# Designing a minibinder against a Rathayibacter PqqD family protein

The target is a PqqD family protein from unclassified Rathayibacter.

Target sequence: MTTVDPGALDHAVWARSDQLAFVEDDTEAVLLDLLSPFPVPLVLKGTAHAIWRRLEHPSTTVEILAGLADEYGVPREVLEEDVLSFLLQLSTADVVHRLPSR

Starting minibinder: SKKTPVYLRALGGPEEEFREAERLARRLFPEYEIRFRRVRRLGSRGRMVDWLVVEFPDMEMTEENLNRLLDFMREAHREAEEIRRRQ

The two are predicted to dock like this:
């Protein structure tokens, strides 16, 4: 049961919010929302962190999947549902933004 | 442990904001070597954004140090807002 339709967002371009301060190392990133009057840290680990790292430059869903599939040594189909779910969660938290299509 | 870079964006004028952030870093972390870099990158709204990168080559990312870094980031942001408001 897919909770998200990967084909609908294949060409969506994602970017890191530029409203954040953050600190990172090889295993995690910790982000602060600069627009909040009481910034609470958001910790990204595992796959969420891996997605964050691939957004150093704006990237499409397909590009993120291809990079992670190569990094993990698995077919992209294995990752599709989880990666899209994480992207949507990060977007809801205003950590990443879906850029306008143009 | 690895470098623990902290990324702070400029809200208005990077010169004064980053100078004050550098002074704050030295005050809050007197026991650490600190390195500073300034970078410009295209932001998510299509404008170039200036960043200060604050690096601690010898700092371990413990929970205590993470909390100190978060406090630094919050205070640096507050100072940057004050600077922007004066202009």
């Amino acid at each position: 049961m897919t909770t998200v339709d990967p084909g609908a967002l294949d060409h969506a371009v994602w970017a890191r919010s530029d409203q954040l301060a953050f600190v990172e190392d090889d295993t995690e990133a910790v982000l602060l929302d600069l627009l909040s009057p009481f910034p609470v840290p958001l910790v990204l680990k595992g796959t969420a962190h891996a997605i964050w790292r691939r957004l150093e430059h704006p990237s499409t869903t397909v590009e993120i999947l291809a990079g992670l599939a190569d990094e993990y040594g698995v077919p992209r189909e294995v990752l599709e549902e989880d990666v899209l779910s994480f992207l949507l969660q990060l977007s809801t938290a205003d950590v990443v933004h879906r850029l306008p299509s143009r | 442990s690895k470098k623990t870079p902290v990324y702070l964006r400029a809200l208005g004028g990077p010169e004064e904001e980053f100078r004050e952030a550098e002074r704050l870093a030295r005050r809050l972390f007197p026991e650490y070597e600190i390195r500073f870099r300034r970078v410009r990158r295209l932001g998510s709204r299509g404008r170039m954004v200036d960043w200060l990168v604050v690096e601690f080559p010898d700092m371990e990312m413990t929970e205590e140090n993470l909390n100190r870094l978060l406090d630094f980031m919050r205070e640096a942001h507050r100072e940057a807002e004050e600077i922007r408001r004066r202009q």

All structures and effects on binding described here were inferred by computation, not observed in experiments.

## The first strand and its surroundings

The first step, K3P/Y7H, underperformed the starting design in silico. The binder's Tyr7, on its first strand, had paired backbone to backbone with target Phe22 and rested against that ring, while its Lys3 only grazed target Glu24. The variant could not be placed reliably on the target, so there were no new contacts to interpret.

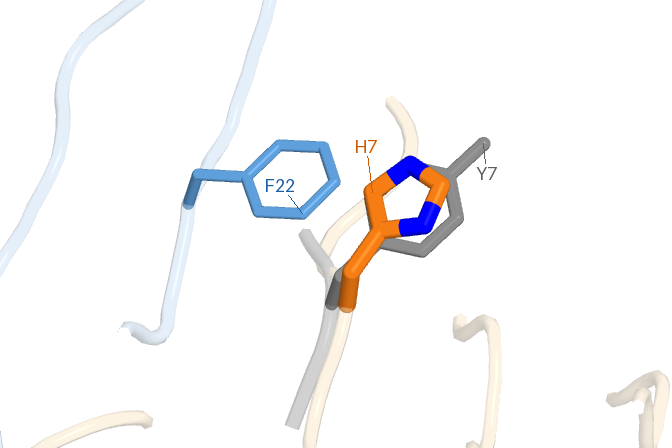
Y7H beside target Phe22, with the old side chain in gray, the new one in orange and the target in blue. Each close-up shows one of several predicted models, with close polar atoms joined by dashes; the description keeps to bonds found in a majority of the models.

Y32W/L42V was also disfavored by the calculation and gave no trustworthy complex. Neither the binder's loop residue Tyr32 nor its second-strand Leu42 had touched the target consistently, so the contacts do not explain the result.

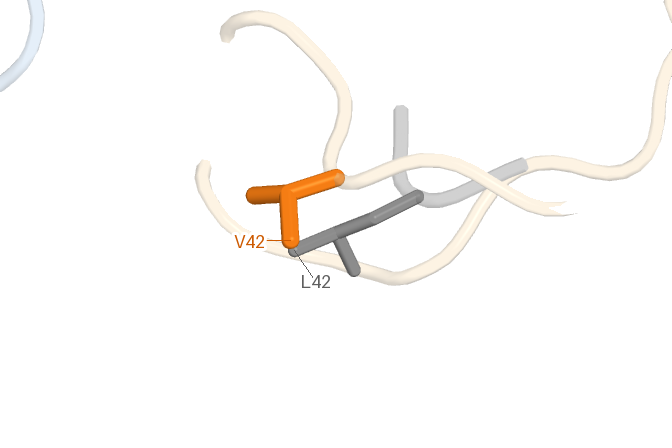
L42V, with no target residue near enough to be drawn.

The next step, K2L/K3L/L66Y, underperformed in silico, again with an uncertain binding mode. Binder Lys2 had formed a salt bridge with target Asp26, which leucine cannot do, and binder Leu66, on the second helix, had lain against target Val30. Lost charge or added bulk could each have mattered.

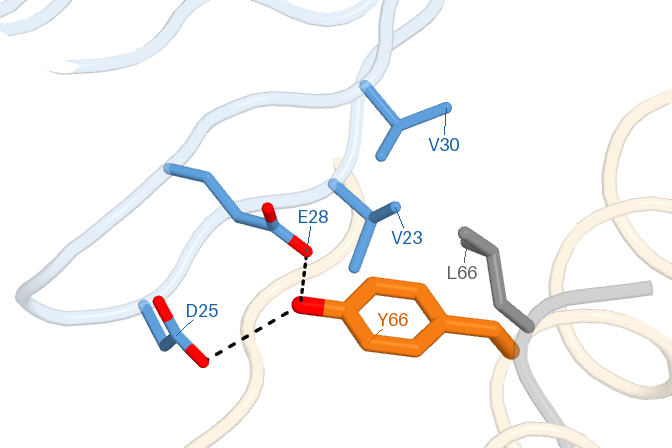
L66Y near target Val23, Asp25, Glu28 and Val30.

The calculation disfavored L8F/S44D/R45W and could not settle on its placement. The binder's Leu8 had only skimmed target Ala21, but its loop residues Ser44 and Arg45 had held target Asp18 by a backbone hydrogen bond and a salt bridge. Adding an acid while removing a base plausibly made this loop a poor partner for the aspartate.

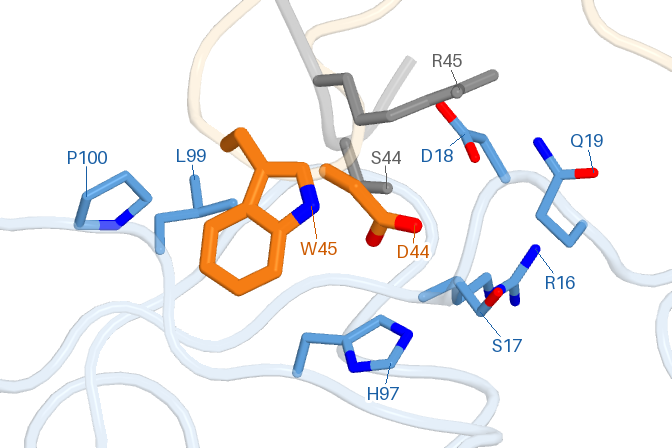
S44D/R45W near target Arg16, Ser17, Asp18, Gln19, His97 and Leu99.

Y7H/L42V, combining two earlier replacements, likewise underperformed in silico. Without a dependable model, it was unclear whether histidine could preserve the binder's pairing with target Phe22, or whether the shorter side chain at binder position 42 was responsible.

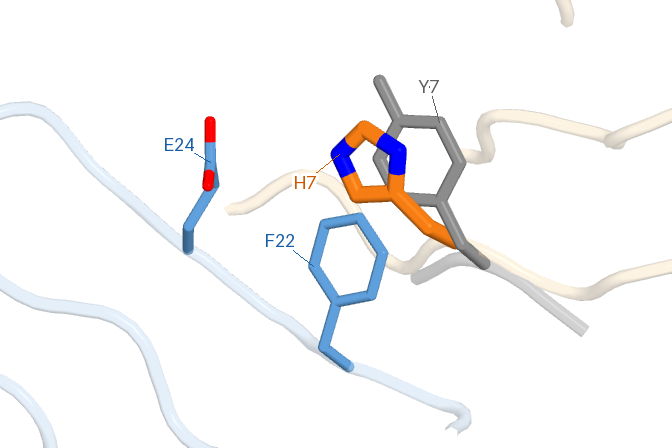
Y7H alongside target Phe22 and Glu24.

P5K/Y7H/R27E outperformed the starting design by a wide margin in silico and became the template for subsequent steps. Binder Lys5 made a backbone hydrogen bond with target Glu24, which Pro5 had only brushed. Proline lacks an amide hydrogen, so replacing it probably let the strand pairing extend. Binder His7 kept the pairing with target Phe22 and added packing and a hydrogen bond to Glu24, while binder Met61 settled against target Asp25 and Glu28. Position 27, on the binder's first helix, had no lasting contact before or after. No replacement was isolated, though Y7H had not sufficed in its earlier combinations.

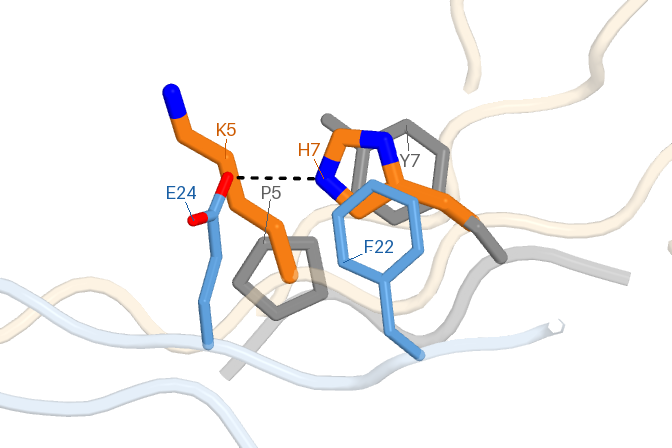
Y7H and P5K opposite target Phe22 and Glu24.

## Around target Asp18 and Leu34

T4N/G46Y/H77L was strongly disfavored by the calculation relative to this template. On the binder's second helix, Leu77 still leaned on target Leu34 but could not reproduce the hydrogen bond from His77 to that residue's backbone. Binder Ser44 also lost its bond to the backbone of target Asp18. Binder Tyr46 reached target Leu99 and Pro100 without making up the deficit, and binder position 4 remained peripheral.

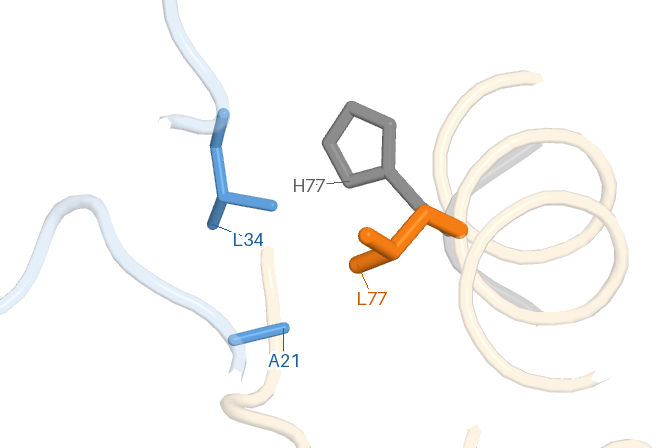
H77L next to target Ala21 and Leu34.

R41M/R45N/M61A also fell far behind the template in silico. The binder gave up the salt bridges from Arg41 to target Glu56 and from Arg45 to target Asp18, and its Ser44 let go of target His97 and the Asp18 backbone. Binder Ala61 was too short to cover target Val23, Glu24, Asp25 and Glu28 as methionine had. The blame could not be divided among so many losses.

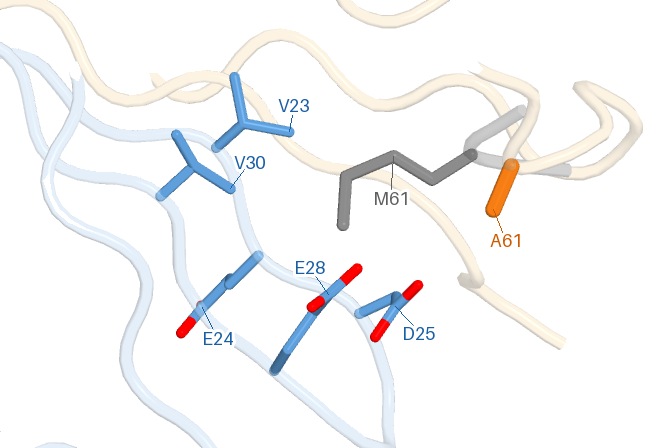
M61A facing target Val23, Glu24, Asp25, Glu28 and Val30.

The calculation disfavored L8P/L42H/G43A. Little changed at the replaced binder sites: Pro8 still skimmed target Ala21, His42 met target Pro58 as leucine had, and Ala43 stayed marginal. However, the binder's Arg9 and Ser44 both lost hydrogen bonds to the backbone of target Asp18, and Ser44 lost another to target His97. A proline within a strand, or the loss of a flexible glycine, may have shifted these neighbors.

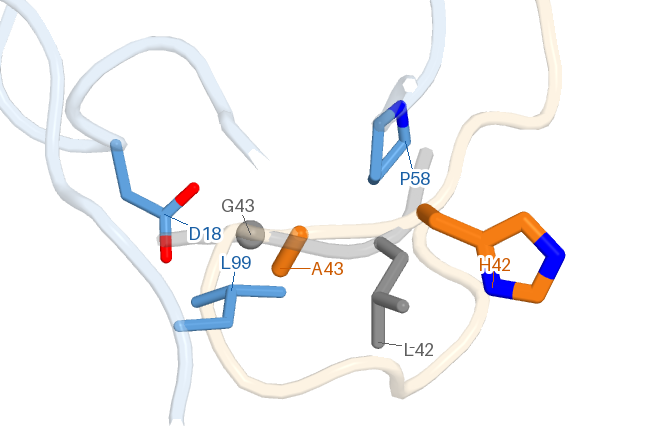
L42H/G43A with target Asp18, Pro58 and Leu99.

K5F/M61I/R74W performed about level with the template in silico and was not kept. Binder Phe5 retained the backbone bond to target Glu24, suggesting that this bond did not depend on lysine. Binder Ile61 covered less of the target than methionine, whereas binder Trp74 spread across target Leu32, Leu34 and Pro39, so a loss and a gain may have canceled.

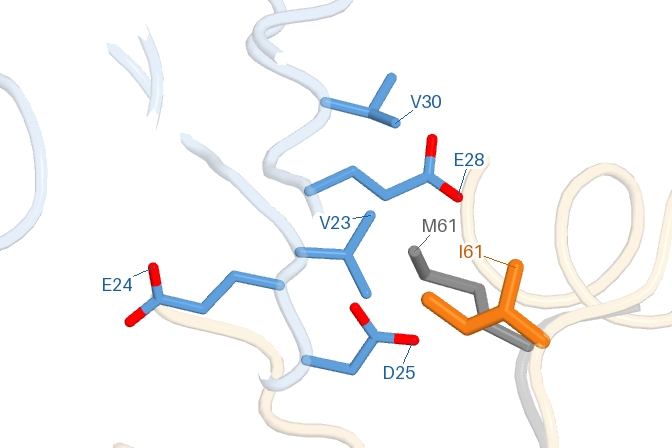
M61I near target Val23, Glu24, Asp25, Glu28 and Val30.

H7K/R45Q underperformed the template in silico. Binder Lys7 stayed paired with target Phe22 but traded its contacts with target Glu24 for a salt bridge to Glu56, bringing its charge close to target Arg16. Neutral Gln45 on the binder could not keep the salt bridge to target Asp18, and neighboring Ser44 again lost its bonds to the Asp18 backbone and His97.

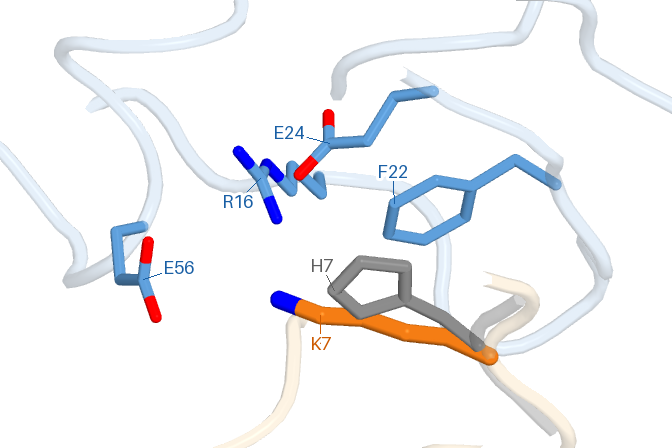
H7K among target Arg16, Phe22, Glu24 and Glu56.

## The nonpolar face and the strand edge

V49L/L70I was neither favored nor disfavored by the calculation, and the template stood. Leu49, on the binder's third strand, reached target Asp18 more fully than valine, while Ile70, on its second helix, kept target Pro41 but lost Leu32. Binder Ser44 left target His97 and rearranged its bonds to Asp18. These conservative replacements seemed only to redistribute contacts.

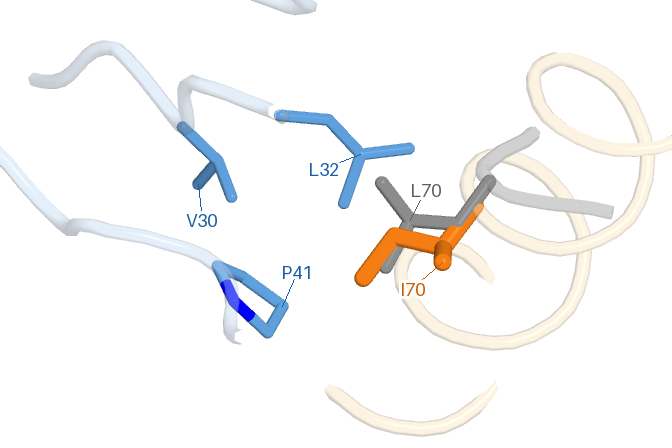
L70I beside target Val30, Leu32 and Pro41.

M73F/R74L underperformed severely in silico. Binder Phe73 added target Val23 to the Ala21, Phe22 and Leu32 that methionine had contacted, and binder Leu74 remained at the fringe. Yet the binder's Val6 came away from target Val23, and its Leu70 from target Pro41. The rigid ring may have displaced its neighbors where flexible methionine had fitted among them.

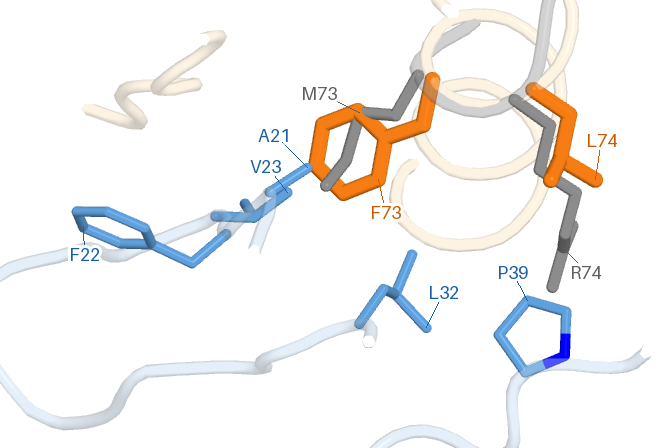
M73F/R74L against target Ala21, Phe22, Val23, Leu32 and Pro39.

The calculation weighed heavily against V6W/R74Q. Binder Trp6 contacted target Val23 just as valine had, and binder Gln74 moved onto target Leu32, which arginine had scarcely reached. The contacts show no obvious defect, although tryptophan may have been too bulky between the binder's two strand-pairing residues.

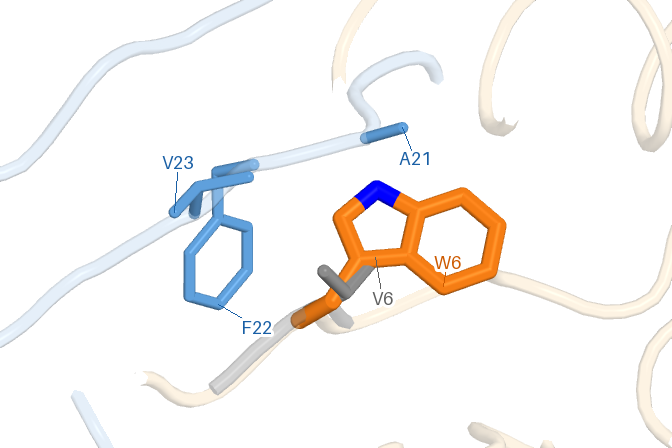
V6W near target Ala21, Phe22 and Val23.

K3E/L8N left the computed outcome essentially unchanged and was not adopted. Binder position 3 touched the target's acidic Glu24 and Asp25 only lightly with either charge, and binder position 8 remained at the edge of target Ala21. Neither side chain appeared to contribute much to the interface.

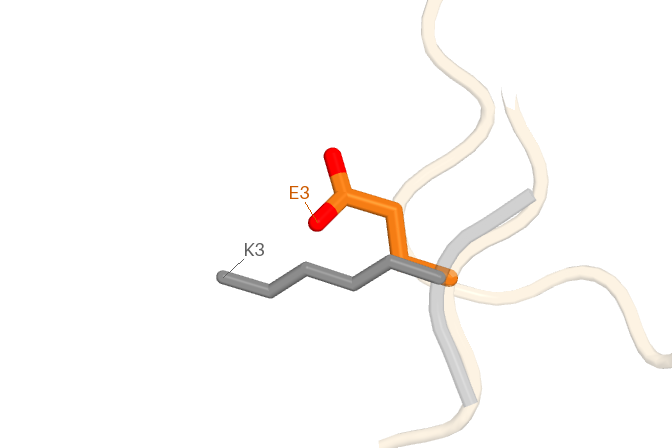
K3E, with no target residue within drawing distance.

## The rim and the second helix

R41Q/G46F roughly matched the template in silico without replacing it. Binder Gln41 surrendered the salt bridge to target Glu56 but also removed a positive charge near target Arg16, perhaps an even trade. Binder Phe46 lay against target Leu99 and Pro100, while binder Leu42 left target Pro58. As with tyrosine earlier, a ring at position 46 came with no net benefit.

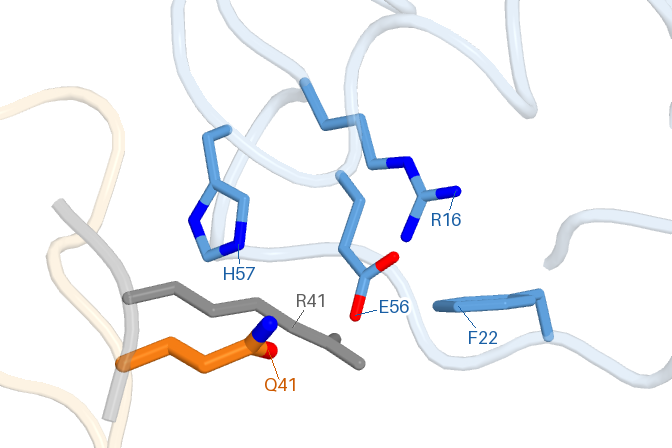
R41Q near target Arg16, Phe22, Glu56 and His57.

The calculation was indifferent to H7Y/H77Y, so both histidines stayed. Binder Tyr7 remained paired with target Phe22 and binder Tyr77 remained against target Leu34, but the hydrogen bonds to target Glu24 and the Leu34 backbone disappeared. Neither bond therefore seemed essential when an aromatic ring remained. This cast doubt on His7 as the source of the earlier large gain, and on the lost His77 bond as the sole reason T4N/G46Y/H77L fared badly.

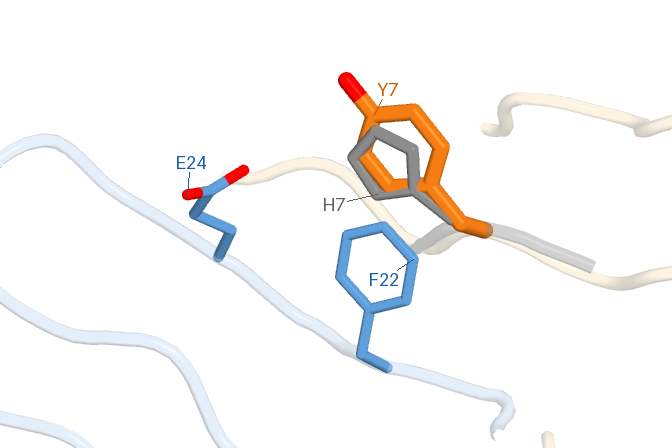
H7Y opposite target Phe22 and Glu24.

K3P/R74Q outperformed the template in silico and took its place. Binder Pro3 was as peripheral as lysine had been, while binder Gln74 lay against target Leu32 and Leu34, where arginine had made only glancing contact with Leu32 and Pro39. A shorter, uncharged side chain plausibly suited this nonpolar patch, although proline could also have helped by stiffening the binder's terminus. The result made V6W the likelier cause of the poor showing of V6W/R74Q.

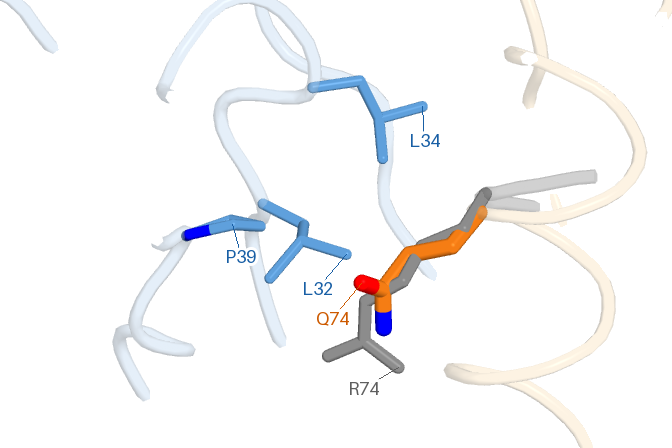
R74Q by target Leu32, Leu34 and Pro39.

H7K/R9P/M73W was strongly disfavored against the new template, and the calculation found no convincing complex. Binder His7 had engaged target Phe22 and Glu24, binder Arg9 had held target Asp18 by a salt bridge and a hydrogen bond, and binder Met73 had sat against target Ala21 and Phe22. Proline cannot supply arginine's interactions, and tryptophan may have crowded the site, but the effects could not be separated.

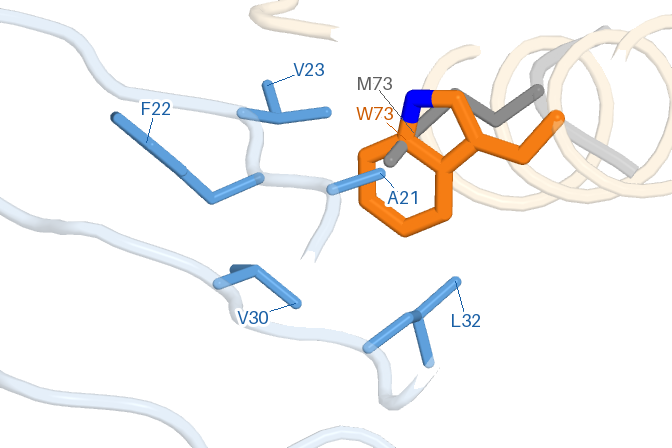
M73W near target Ala21, Phe22, Val23, Val30 and Leu32.

## What the target asks of a binder

The best design carried P5K/Y7H/R27E and K3P/R74Q. It far outperformed the start in silico, with a confidently predicted interface.

Final minibinder: SKPTKVHLRALGGPEEEFREAERLARELFPEYEIRFRRVRRLGSRGRMVDWLVVEFPDMEMTEENLNRLLDFMQEAHREAEEIRRRQ

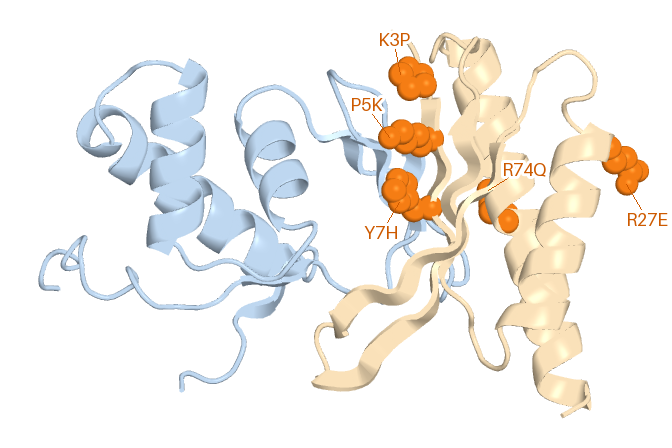
The whole final complex, with the target in pale blue, the binder in pale orange and the side chains that differ from the start as orange spheres.

The predictions favor a binder strand paired with the backbone of target Phe22 and Glu24. On the binder, that suggests a non-proline residue at position 5, a compact valine at 6 against target Val23, and histidine or tyrosine at 7. They also favor surrounding target Asp18 with the binder's Arg9, Ser44 and Arg45, supported by Val49 and Trp51. Every variant that removed either arginine did worse, although each carried other replacements.

Along the binder's second helix, the calculations favor moderately sized nonpolar residues: Leu66 against target Val30, leucine or isoleucine at 70 against target Pro41, and Met73 against target Ala21 and Phe22. Target Leu32 and Leu34 were best served in the design with binder Gln74, alongside a ring at 77. The binder's loop at 61 appeared to suit methionine or isoleucine, reaching toward target Asp25.

The predictions argue against large rings at binder positions 6, 66 and 73, lysine at 7, proline at 8 or 9, alanine at 61 and an acid facing target Asp18. Because all replacements were tested in combination, these remain inferences about predicted binding.